# Antibody variants against a YcfA-like protein

The target is a YcfA-like protein from Cyanobacteriota.

Target sequence: MTKLTKLVKRFLSEPSELRFSEVYSLLNAFGYQEIRSSGSHHIFRNAQGQNLVVPKTGGKMVKRTYIKQIVYFLELEKWYAEHQDET

Starting antibody Fv: VH: EVQLVQSGAEVKKPGASVKVSCKASGYNFLFFSMHWVRQAPGQGLEWIGYILPINGGTTYRRKFQGRVTMTADTSTSTVYMELSSLRSEDTAVYYCARNLNIMFEQFSFDYWGQGTLVTVSS VL: DVQVTQSPSSLSASVGDRVTITCRSSQSIIDIFGINLLSWYLHKPGKAPQLLIYEASYRLSGVPDRFSGSGSGTDFTLTISSLQPEDFATYYCQQSYGGRVTFGQGTKVEIK

The two are predicted to dock like this:
């Protein structure tokens, strides 16, 4: 199981929170780069110029609500089913 | 492959209501606000408001408060705009337009429906 | 509400000319991230508007590089470096400060 596949599996468990660094790594792997931040809000942008905002809580965590949105928006269940045996 | 397909032209009398549909395909419908913009004959573009399909949240331009209702049917990926108490000034082409950004109040409209002509005549 | 005003209301130009359209907002439209919430559209009769520029200066993928946007705060400019026959259209600026949208009144560009 690749590092990315393990990270996707953690998102699919929909934990109460994940480290911002983990969300950052997942979004980067799916083509989103952080371009700006203001306070706790971090803007990621993809190749089409679309912005996605990720709020950070407690200085380093991302809450379940946003984890769920990322899981759904990126279709991570479908992605995992297609990649779970790749090592 | 993003497409916004609107319902056909309507002719209405003053005081009636009109409901225009906008069916979305080719993207994650829930995560992008859908806006309505109109253009009356010889006039510029006028923003009416938006809906965010994931929660049904709406914001309307004050001029339309009380006359406009926007709804989303997530099962068909369709947004509706209903405008009531129609007047001749409401004669316009009505467009649906998708916000470029994902669940975010920076609004730029990268895809538009083909437009729906609504004619209000006595 | 934030107002945006375009200048000029119309212009005539020849193919190959440099065209400049200005948009002025009634207040600064920079958001909390330092982003200018201004977009430019091209609109031809019988067609839906087309997004050209977002965030004042970013060209949408597929838009020709003869289109460029500049400016910040309250004063913005759309430039067409070498006007082509297909650029005959009405151009609109649009702001979205505070989650509410207004369009400029439009600038009609006519080819001589």
């Amino acid at each position: 199981m690749t590092k990315l596949t393990k990270l996707v599996k953690r998102f699919l468990s929909e934990p109460s929170e994940l480290r911002f660094s983990e969300v950052y790594s997942l979004l980067n792997a799916f083509g989103y780069q952080e371009i700006r931040s203001s306070g706790s809000h971090h803007i990621f942008r993809n190749a089409q110029g679309q912005n996605l905002v990720v709020p950070k809580t407690g200085g380093k965590m991302v809450k379940r609500t946003y984890i769920k949105q990322i899981v759904y928006f990126l279709e991570l269940e479908k992605w995992y089913a297609e990649h779970q045996d790749e090592t | 492959e993003v497409q916004l397909v609107q319902s056909g032209a309507e002719v209405k009398k003053p005081g009636a209501s009109v409901k225009v549909s906008c069916k979305a395909s080719g993207y994650n419908f829930l995560f992008f606000s859908m806006h309505w913009v109109r253009q009356a004959p010889g006039q510029g573009l006028e923003w009416i408001g938006y809906i965010l399909p994931i929660n049904g949240g709406t914001t309307y331009r004050r001029k339309f408060q009380g006359r406009v209702t926007m709804t989303a049917d997530t099962s068909t990926s369709t947004v509706y705009m209903e405008l009531s108490s129609l007047r001749s000034e409401d004669t316009a082409v009505y467009y649906c337009a998708r916000n470029l950004n994902i669940m975010f109040e920076q609004f730029s409209f990268d895809y538009w429906g083909q437009g729906t002509l609504v004619t209000v005549s006595s | 509400d934030v107002q945006v005003t375009q200048s000029p209301s119309s212009l005539s130009a020849s193919v190959g000319d440099r065209v400049t359209i200005t948009c002025r907002s009634s207040q600064s439209i920079i958001d909390i991230f330092g982003i200018n919430l201004l977009s430019w559209y091209l609109h031809k009769p019988g067609k839906a508007p087309q997004l050209l520029i977002y965030e004042a200066s970013y060209r949408l993928s597929g838009v020709p590089d003869r289109f460029s946007g500049s400016g910040s705060g309250t004063d913005f400019t759309l430039t067409i470096s070498s006007l082509q026959p297909e650029d005959f259209a009405t151009y609109y600026c649009q702001q979205s400060y505070g989650g509410r949208v207004t369009f400029g009144q439009g600038t009609k560009v006519e080819i001589k």

Structures and outcomes alike are computed rather than measured, with each swap's effect inferred from a predicted complex.

## Heavy-chain loops near target F73 and Q50

Round 1. The swaps are H:N28I+H:I102Y (H: and L: mark the heavy and light chains, target residues have no prefix, and each chain is numbered sequentially). In CDR-H1, H:N28 hydrogen-bonds to the backbone of F73. In CDR-H3, H:I102 nestles against Y32, Q50, N51, L52 and F73, and pairs its backbone with that of N51. How does the variant's predicted binding stack up against the parent, the best design so far?

Result: Far behind it. The variant cannot be placed reliably on the target. A lost hydrogen bond or crowding by tyrosine could be responsible, and this round cannot separate them.

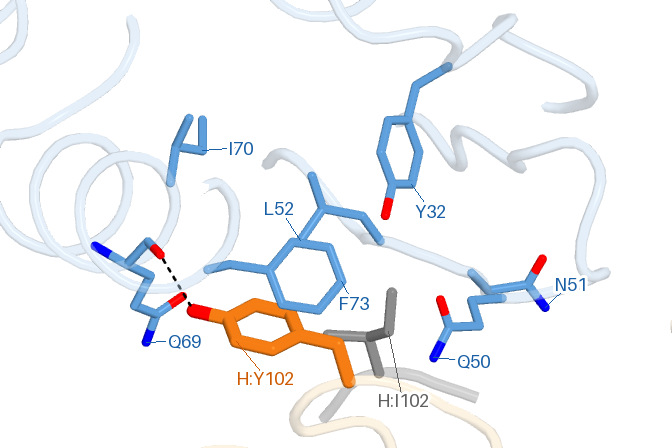
H:I102Y, with the old side chain gray, the new one orange, and target residues including Y32, L52 and F73 blue. Only one of the repeated predictions is pictured each time, with dashes for its possible hydrogen bonds; the text counts only contacts that most of the models share.

Round 2. H:N28W replaces only the asparagine that bonds to the F73 backbone. Would the modelled binder hold the target more firmly?

Result: No, far less firmly. No dependable binding arrangement emerges. A bulky indole probably cannot reproduce the small amide's hydrogen bond.

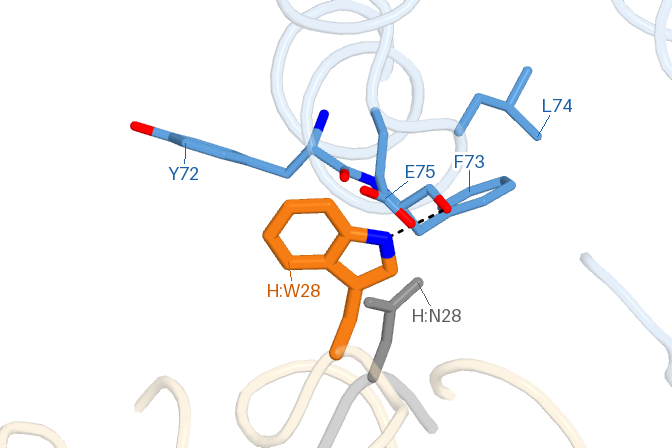
H:N28W beside target Y72, F73, L74 and E75.

Round 3. H:D110S removes a negative charge at the base of CDR-H3, where the aspartate only grazes Q50. How is the predicted favourability of binding affected?

Result: It drops sharply, and the binder's placement becomes uncertain. So slight a contact does not explain this; the aspartate may instead help shape the loop.

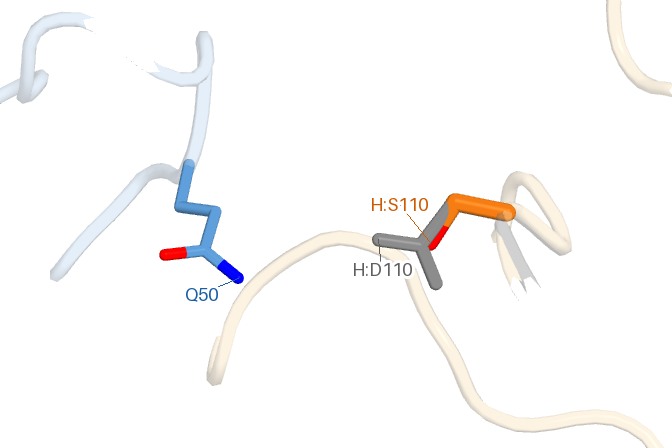
H:D110S laid onto the parent's pose, with target Q50.

Round 4. H:R98A trims an arginine at the other end of CDR-H3, also in faint contact with Q50. Which is predicted to bind more strongly, variant or parent?

Result: The parent, by a wide margin. The variant's contacts cannot be read reliably. Arginine and aspartate often form a salt bridge across the base of this loop, so lost internal support is a plausible cause.

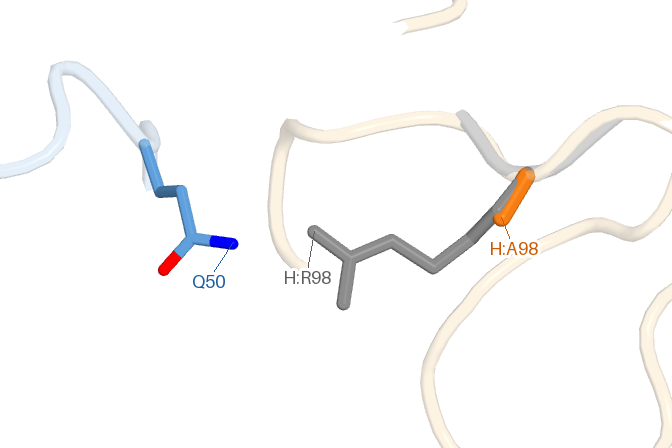
H:R98A laid onto the parent's pose, with target Q50.

Round 5. H:I102N puts an amide in place of the isoleucine lying among Y32, L52 and F73. How does the variant compare with the parent on predicted binding?

Result: It falls behind, with no well-defined position on the target. Asparagine is similar in size but polar, and probably suits these hydrophobic neighbours poorly. A preference for a medium-sized aliphatic side chain would also fit round 1.

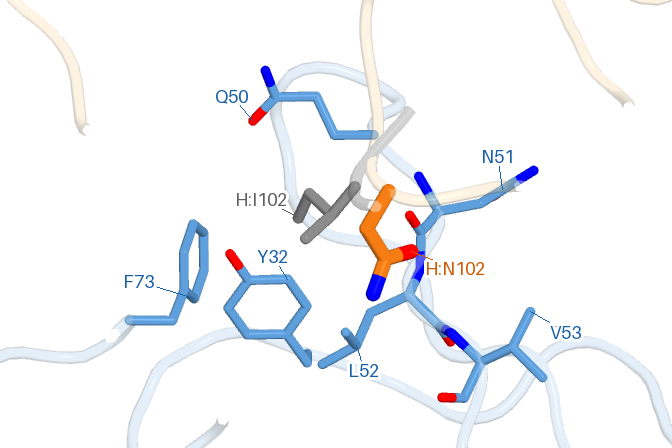
H:I102N overlaid on the parent's pose, among target Y32, Q50, N51, L52, V53 and F73.

Round 6. H:R98P exchanges the arginine that brushes Q50 for proline. Would the binder be expected to grip more firmly?

Result: No, far less firmly, and the geometry of the complex is uncertain. Like alanine, proline lacks the long, charged side chain that may brace CDR-H3. The starting design remains the parent.

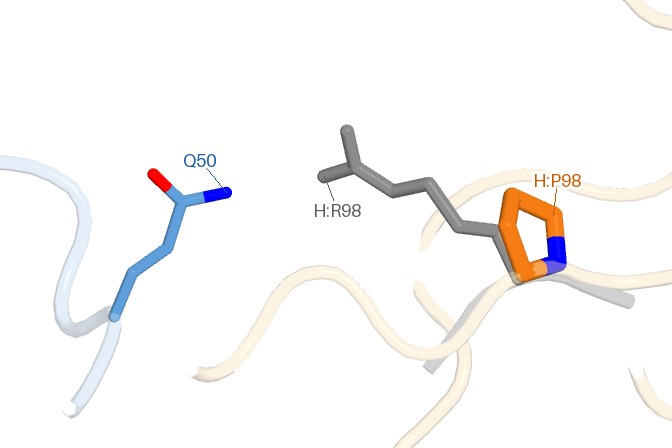
H:R98P overlaid on the parent's pose, near target Q50.

## Light-chain contacts and the target helix

Round 7. L:Y58L replaces a CDR-L2 tyrosine that only skims R45. What happens to the computed favourability of binding?

Result: It rises greatly, and L:Y58L is carried forward in the new parent. Leucine also only skims R45, so the contacts do not explain the gain.

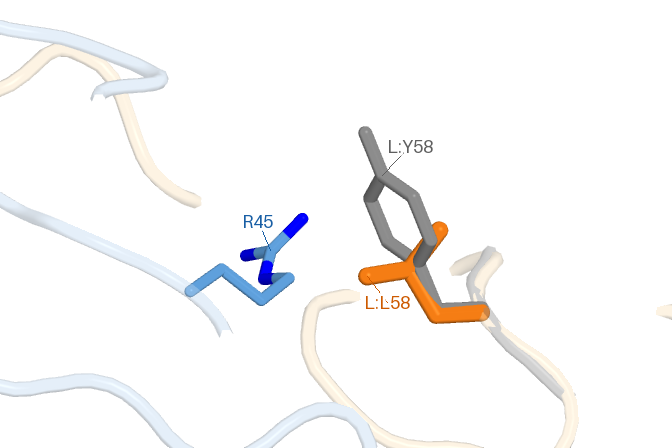
L:Y58L beside target R45.

Round 8. H:I54L shifts the branch point of a CDR-H2 side chain that has no consistent contact with the target. Which ranks higher in predicted binding, variant or parent?

Result: Neither; they look equivalent, and the parent stays. Leucine just reaches Q69 on the target helix, apparently too lightly to matter.

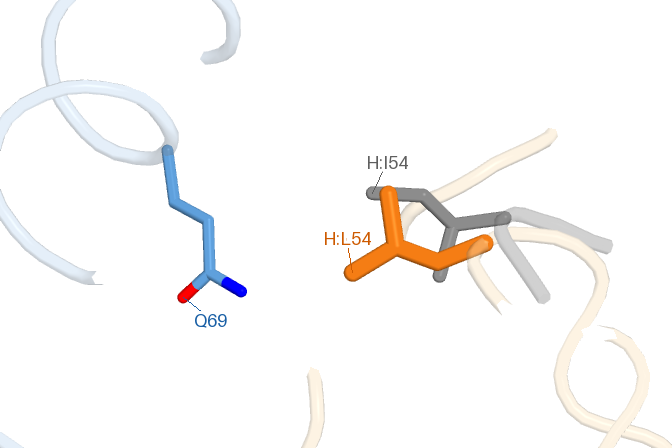
H:I54L beside target Q69.

Round 9. L:F33T+L:E55H alters two light-chain loops. In CDR-L1, L:F33 lies against S37, S38, H41 and I43 while its backbone hydrogen-bonds to R36. In CDR-L2, L:E55 forms a salt bridge with R45 and a hydrogen bond with N51. How does the variant stack up on predicted binding?

Result: Far behind the parent, with no trustworthy placement. Threonine offers less surface than the ring, and histidine lacks the negative charge that complements R45. Either loss, or both, could account for the drop.

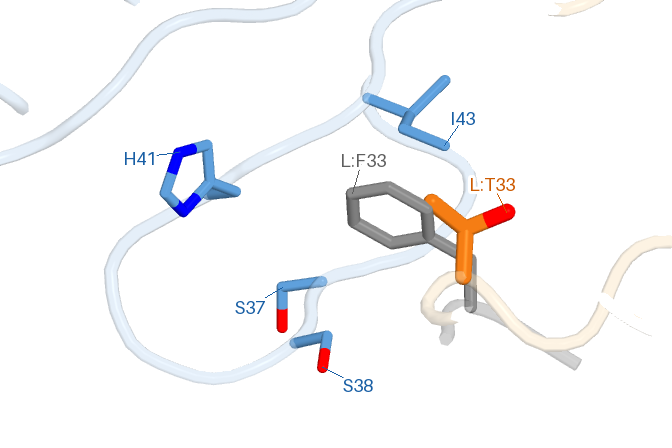
L:F33T laid onto the parent's pose, with target S37, S38, H41 and I43.

Round 10. H:L30P replaces the CDR-H1 leucine resting on Y72 of the helix. Would the modelled hold on the target be firmer?

Result: No, about as firm as before, so the swap is not kept. Proline makes no lasting contact, which suggests that the leucine's contact with Y72 contributes little.

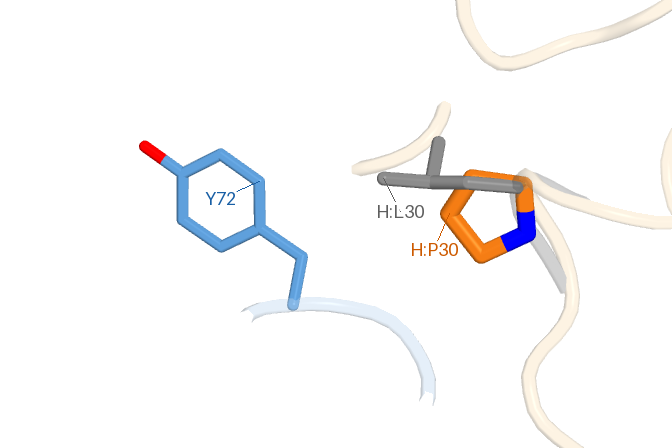
H:L30P beside target Y72.

## Around the target strands

Round 11. H:F104I replaces a CDR-H3 ring that lies over I43, N51 and V53. How is the predicted favourability of binding affected?

Result: It goes up, and H:F104I joins L:Y58L in the parent. Isoleucine keeps the contacts with N51 and V53 but gives up I43, while L:F33 gains packing against R36 and V53. The smaller side chain may let that light-chain ring settle more fully onto the strands.

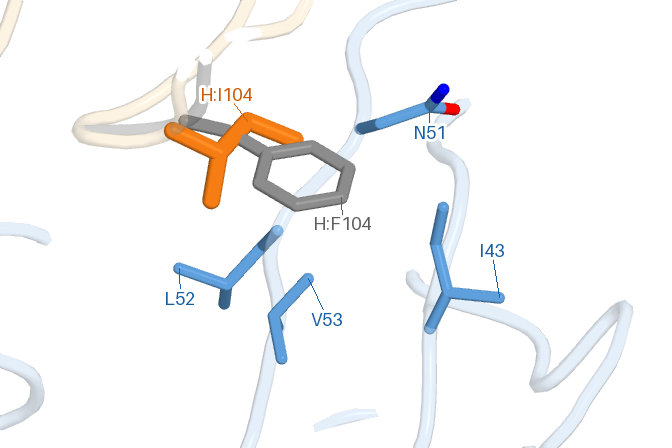
H:F104I with target I43, N51, L52 and V53.

Round 12. H:L30A+H:L100F changes two leucines. H:L30 touches Y72, while H:L100, in CDR-H3, leans on Q50 and hydrogen-bonds to it through its own backbone. Which is expected to bind more strongly, variant or parent?

Result: Neither; they look about equal, and the parent is unchanged. H:A30 has no stable contact with the target. H:F100 keeps both Q50 interactions and adds G49, and H:I104 trades N51 for I43. The swaps may each matter little, or their effects may cancel.

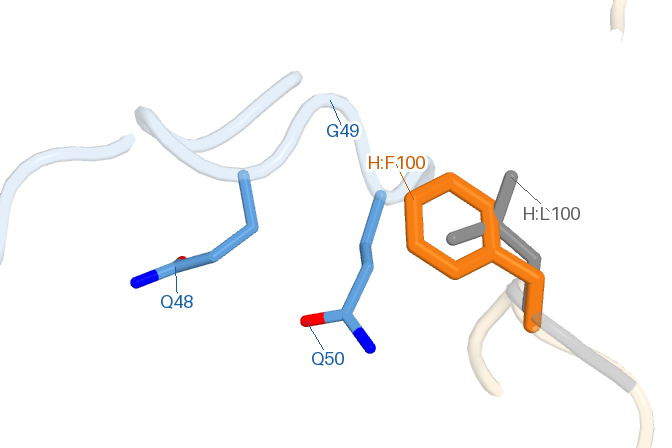
H:L100F with target Q48, G49 and Q50.

Round 13. H:I54L+L:G34Y combines swaps in CDR-H2 and CDR-L1. In the parent, H:I54 makes no regular contact with the target, and the backbone of L:G34 hydrogen-bonds to R36. Where does the variant stand on predicted binding?

Result: Ahead of the parent, and both swaps are carried forward. H:L54 grazes Q69, while L:Y34 loses the hydrogen bond and has no persistent contact, so these contacts leave the gain unexplained. H:I54L alone was neutral in round 8, which points toward the tyrosine or the combination, although that comparison used an earlier parent.

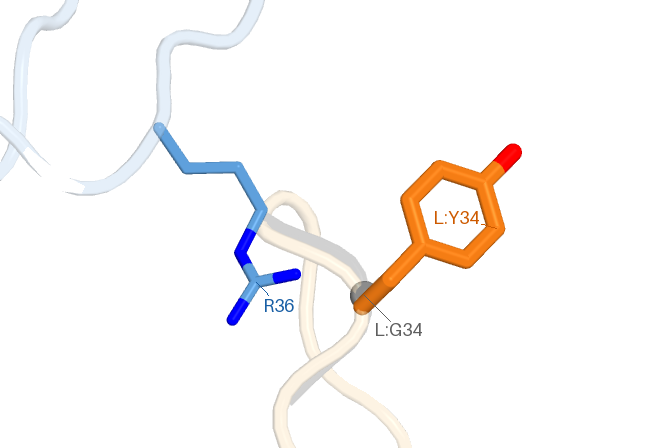
L:G34Y beside target R36.

Round 14. L:F33D puts a carboxylate in place of the ring that now covers S37, S38, H41, I43 and V53. Would the binder be predicted to hold on more firmly?

Result: No, far less firmly. Aspartate keeps the position's backbone hydrogen bond to R36 but packs only against I43, and L:I32 loses its packing with S38. As with threonine in round 9, a small polar side chain probably cannot replace the ring's broad surface, and burying a charge may add to the cost.

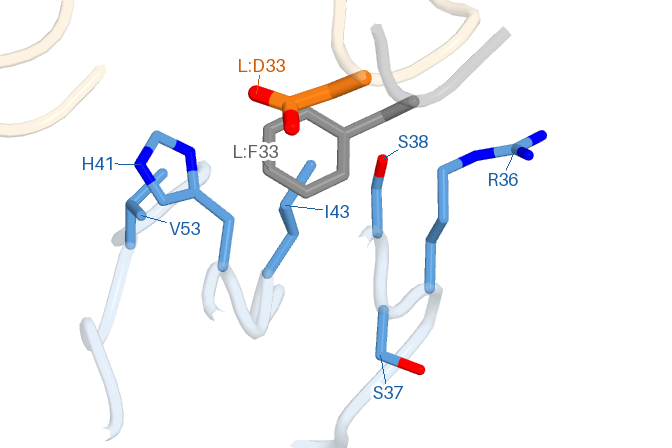
L:F33D with target R36, S37, S38, H41, I43 and V53.

Round 15. H:N101Y enlarges a CDR-H3 residue that sits against N51 and hydrogen-bonds to its backbone. How does the computed favourability of binding respond?

Result: It falls steeply, and the swap is dropped. The variant has no reliable modelled placement. Tyrosine is probably too long to make the amide's hydrogen bond and too bulky to lie so close to the strand.

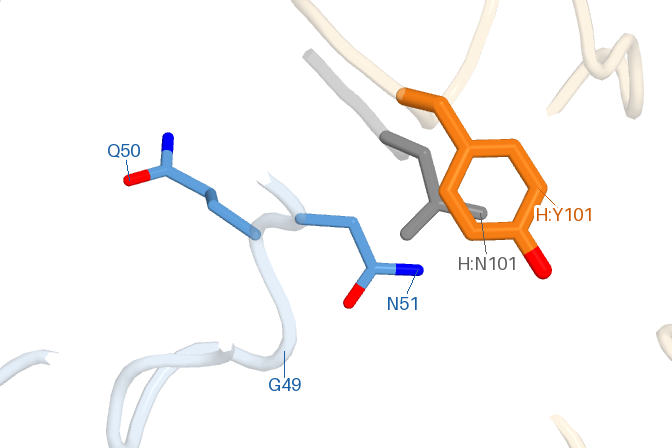
H:N101Y with target G49, Q50 and N51.

## The whole interface

The best design overall is the round 13 variant, which carries H:I54L+H:F104I+L:G34Y+L:Y58L and is predicted to bind far better than the start.

Its sequence: VH: EVQLVQSGAEVKKPGASVKVSCKASGYNFLFFSMHWVRQAPGQGLEWIGYILPLNGGTTYRRKFQGRVTMTADTSTSTVYMELSSLRSEDTAVYYCARNLNIMIEQFSFDYWGQGTLVTVSS VL: DVQVTQSPSSLSASVGDRVTITCRSSQSIIDIFYINLLSWYLHKPGKAPQLLIYEASLRLSGVPDRFSGSGSGTDFTLTISSLQPEDFATYYCQQSYGGRVTFGQGTKVEIK

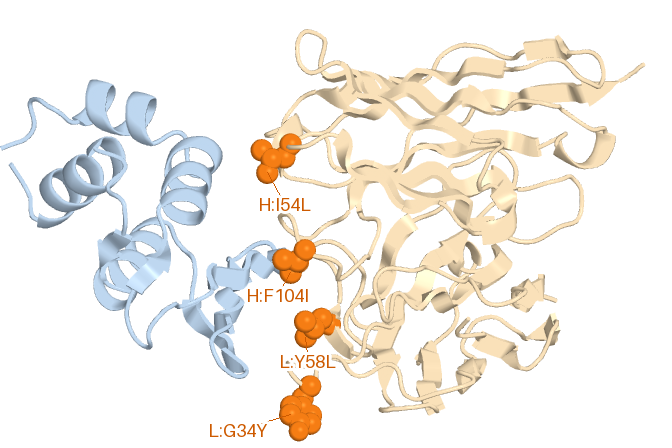
The whole final complex, with the target pale blue, the binder pale orange, and side chains that differ from the start as orange spheres.

The predictions favour a CDR-H3 that lies along target Q50 to V53. That means a small hydrogen-bonding amide at H:101, a medium-sized aliphatic side chain at H:102 among Y32, L52 and F73, and isoleucine over phenylalanine at H:104. They also favour keeping H:R98 and H:D110, probably to support the loop. At the helix, H:N28 bonds to the F73 backbone, while H:30 tolerates change. The rings of H:F31 and H:F32 also meet F73, though neither is varied here.

On the light chain, the predictions favour a broad aromatic side chain at L:33. L:E55 supplies a negative charge opposite R45, though its contribution is never isolated, and framework L:Y54 bonds to the G49 backbone in the final model. Leucine at L:58, and tyrosine at L:34 together with leucine at H:54, are preferred for reasons their contacts do not reveal.

The changes to avoid, on these predictions, are bulky rings in place of the asparagines that bond to the target's backbone, small polar or charged side chains at H:102 and L:33, and loss of either charge at the base of CDR-H3.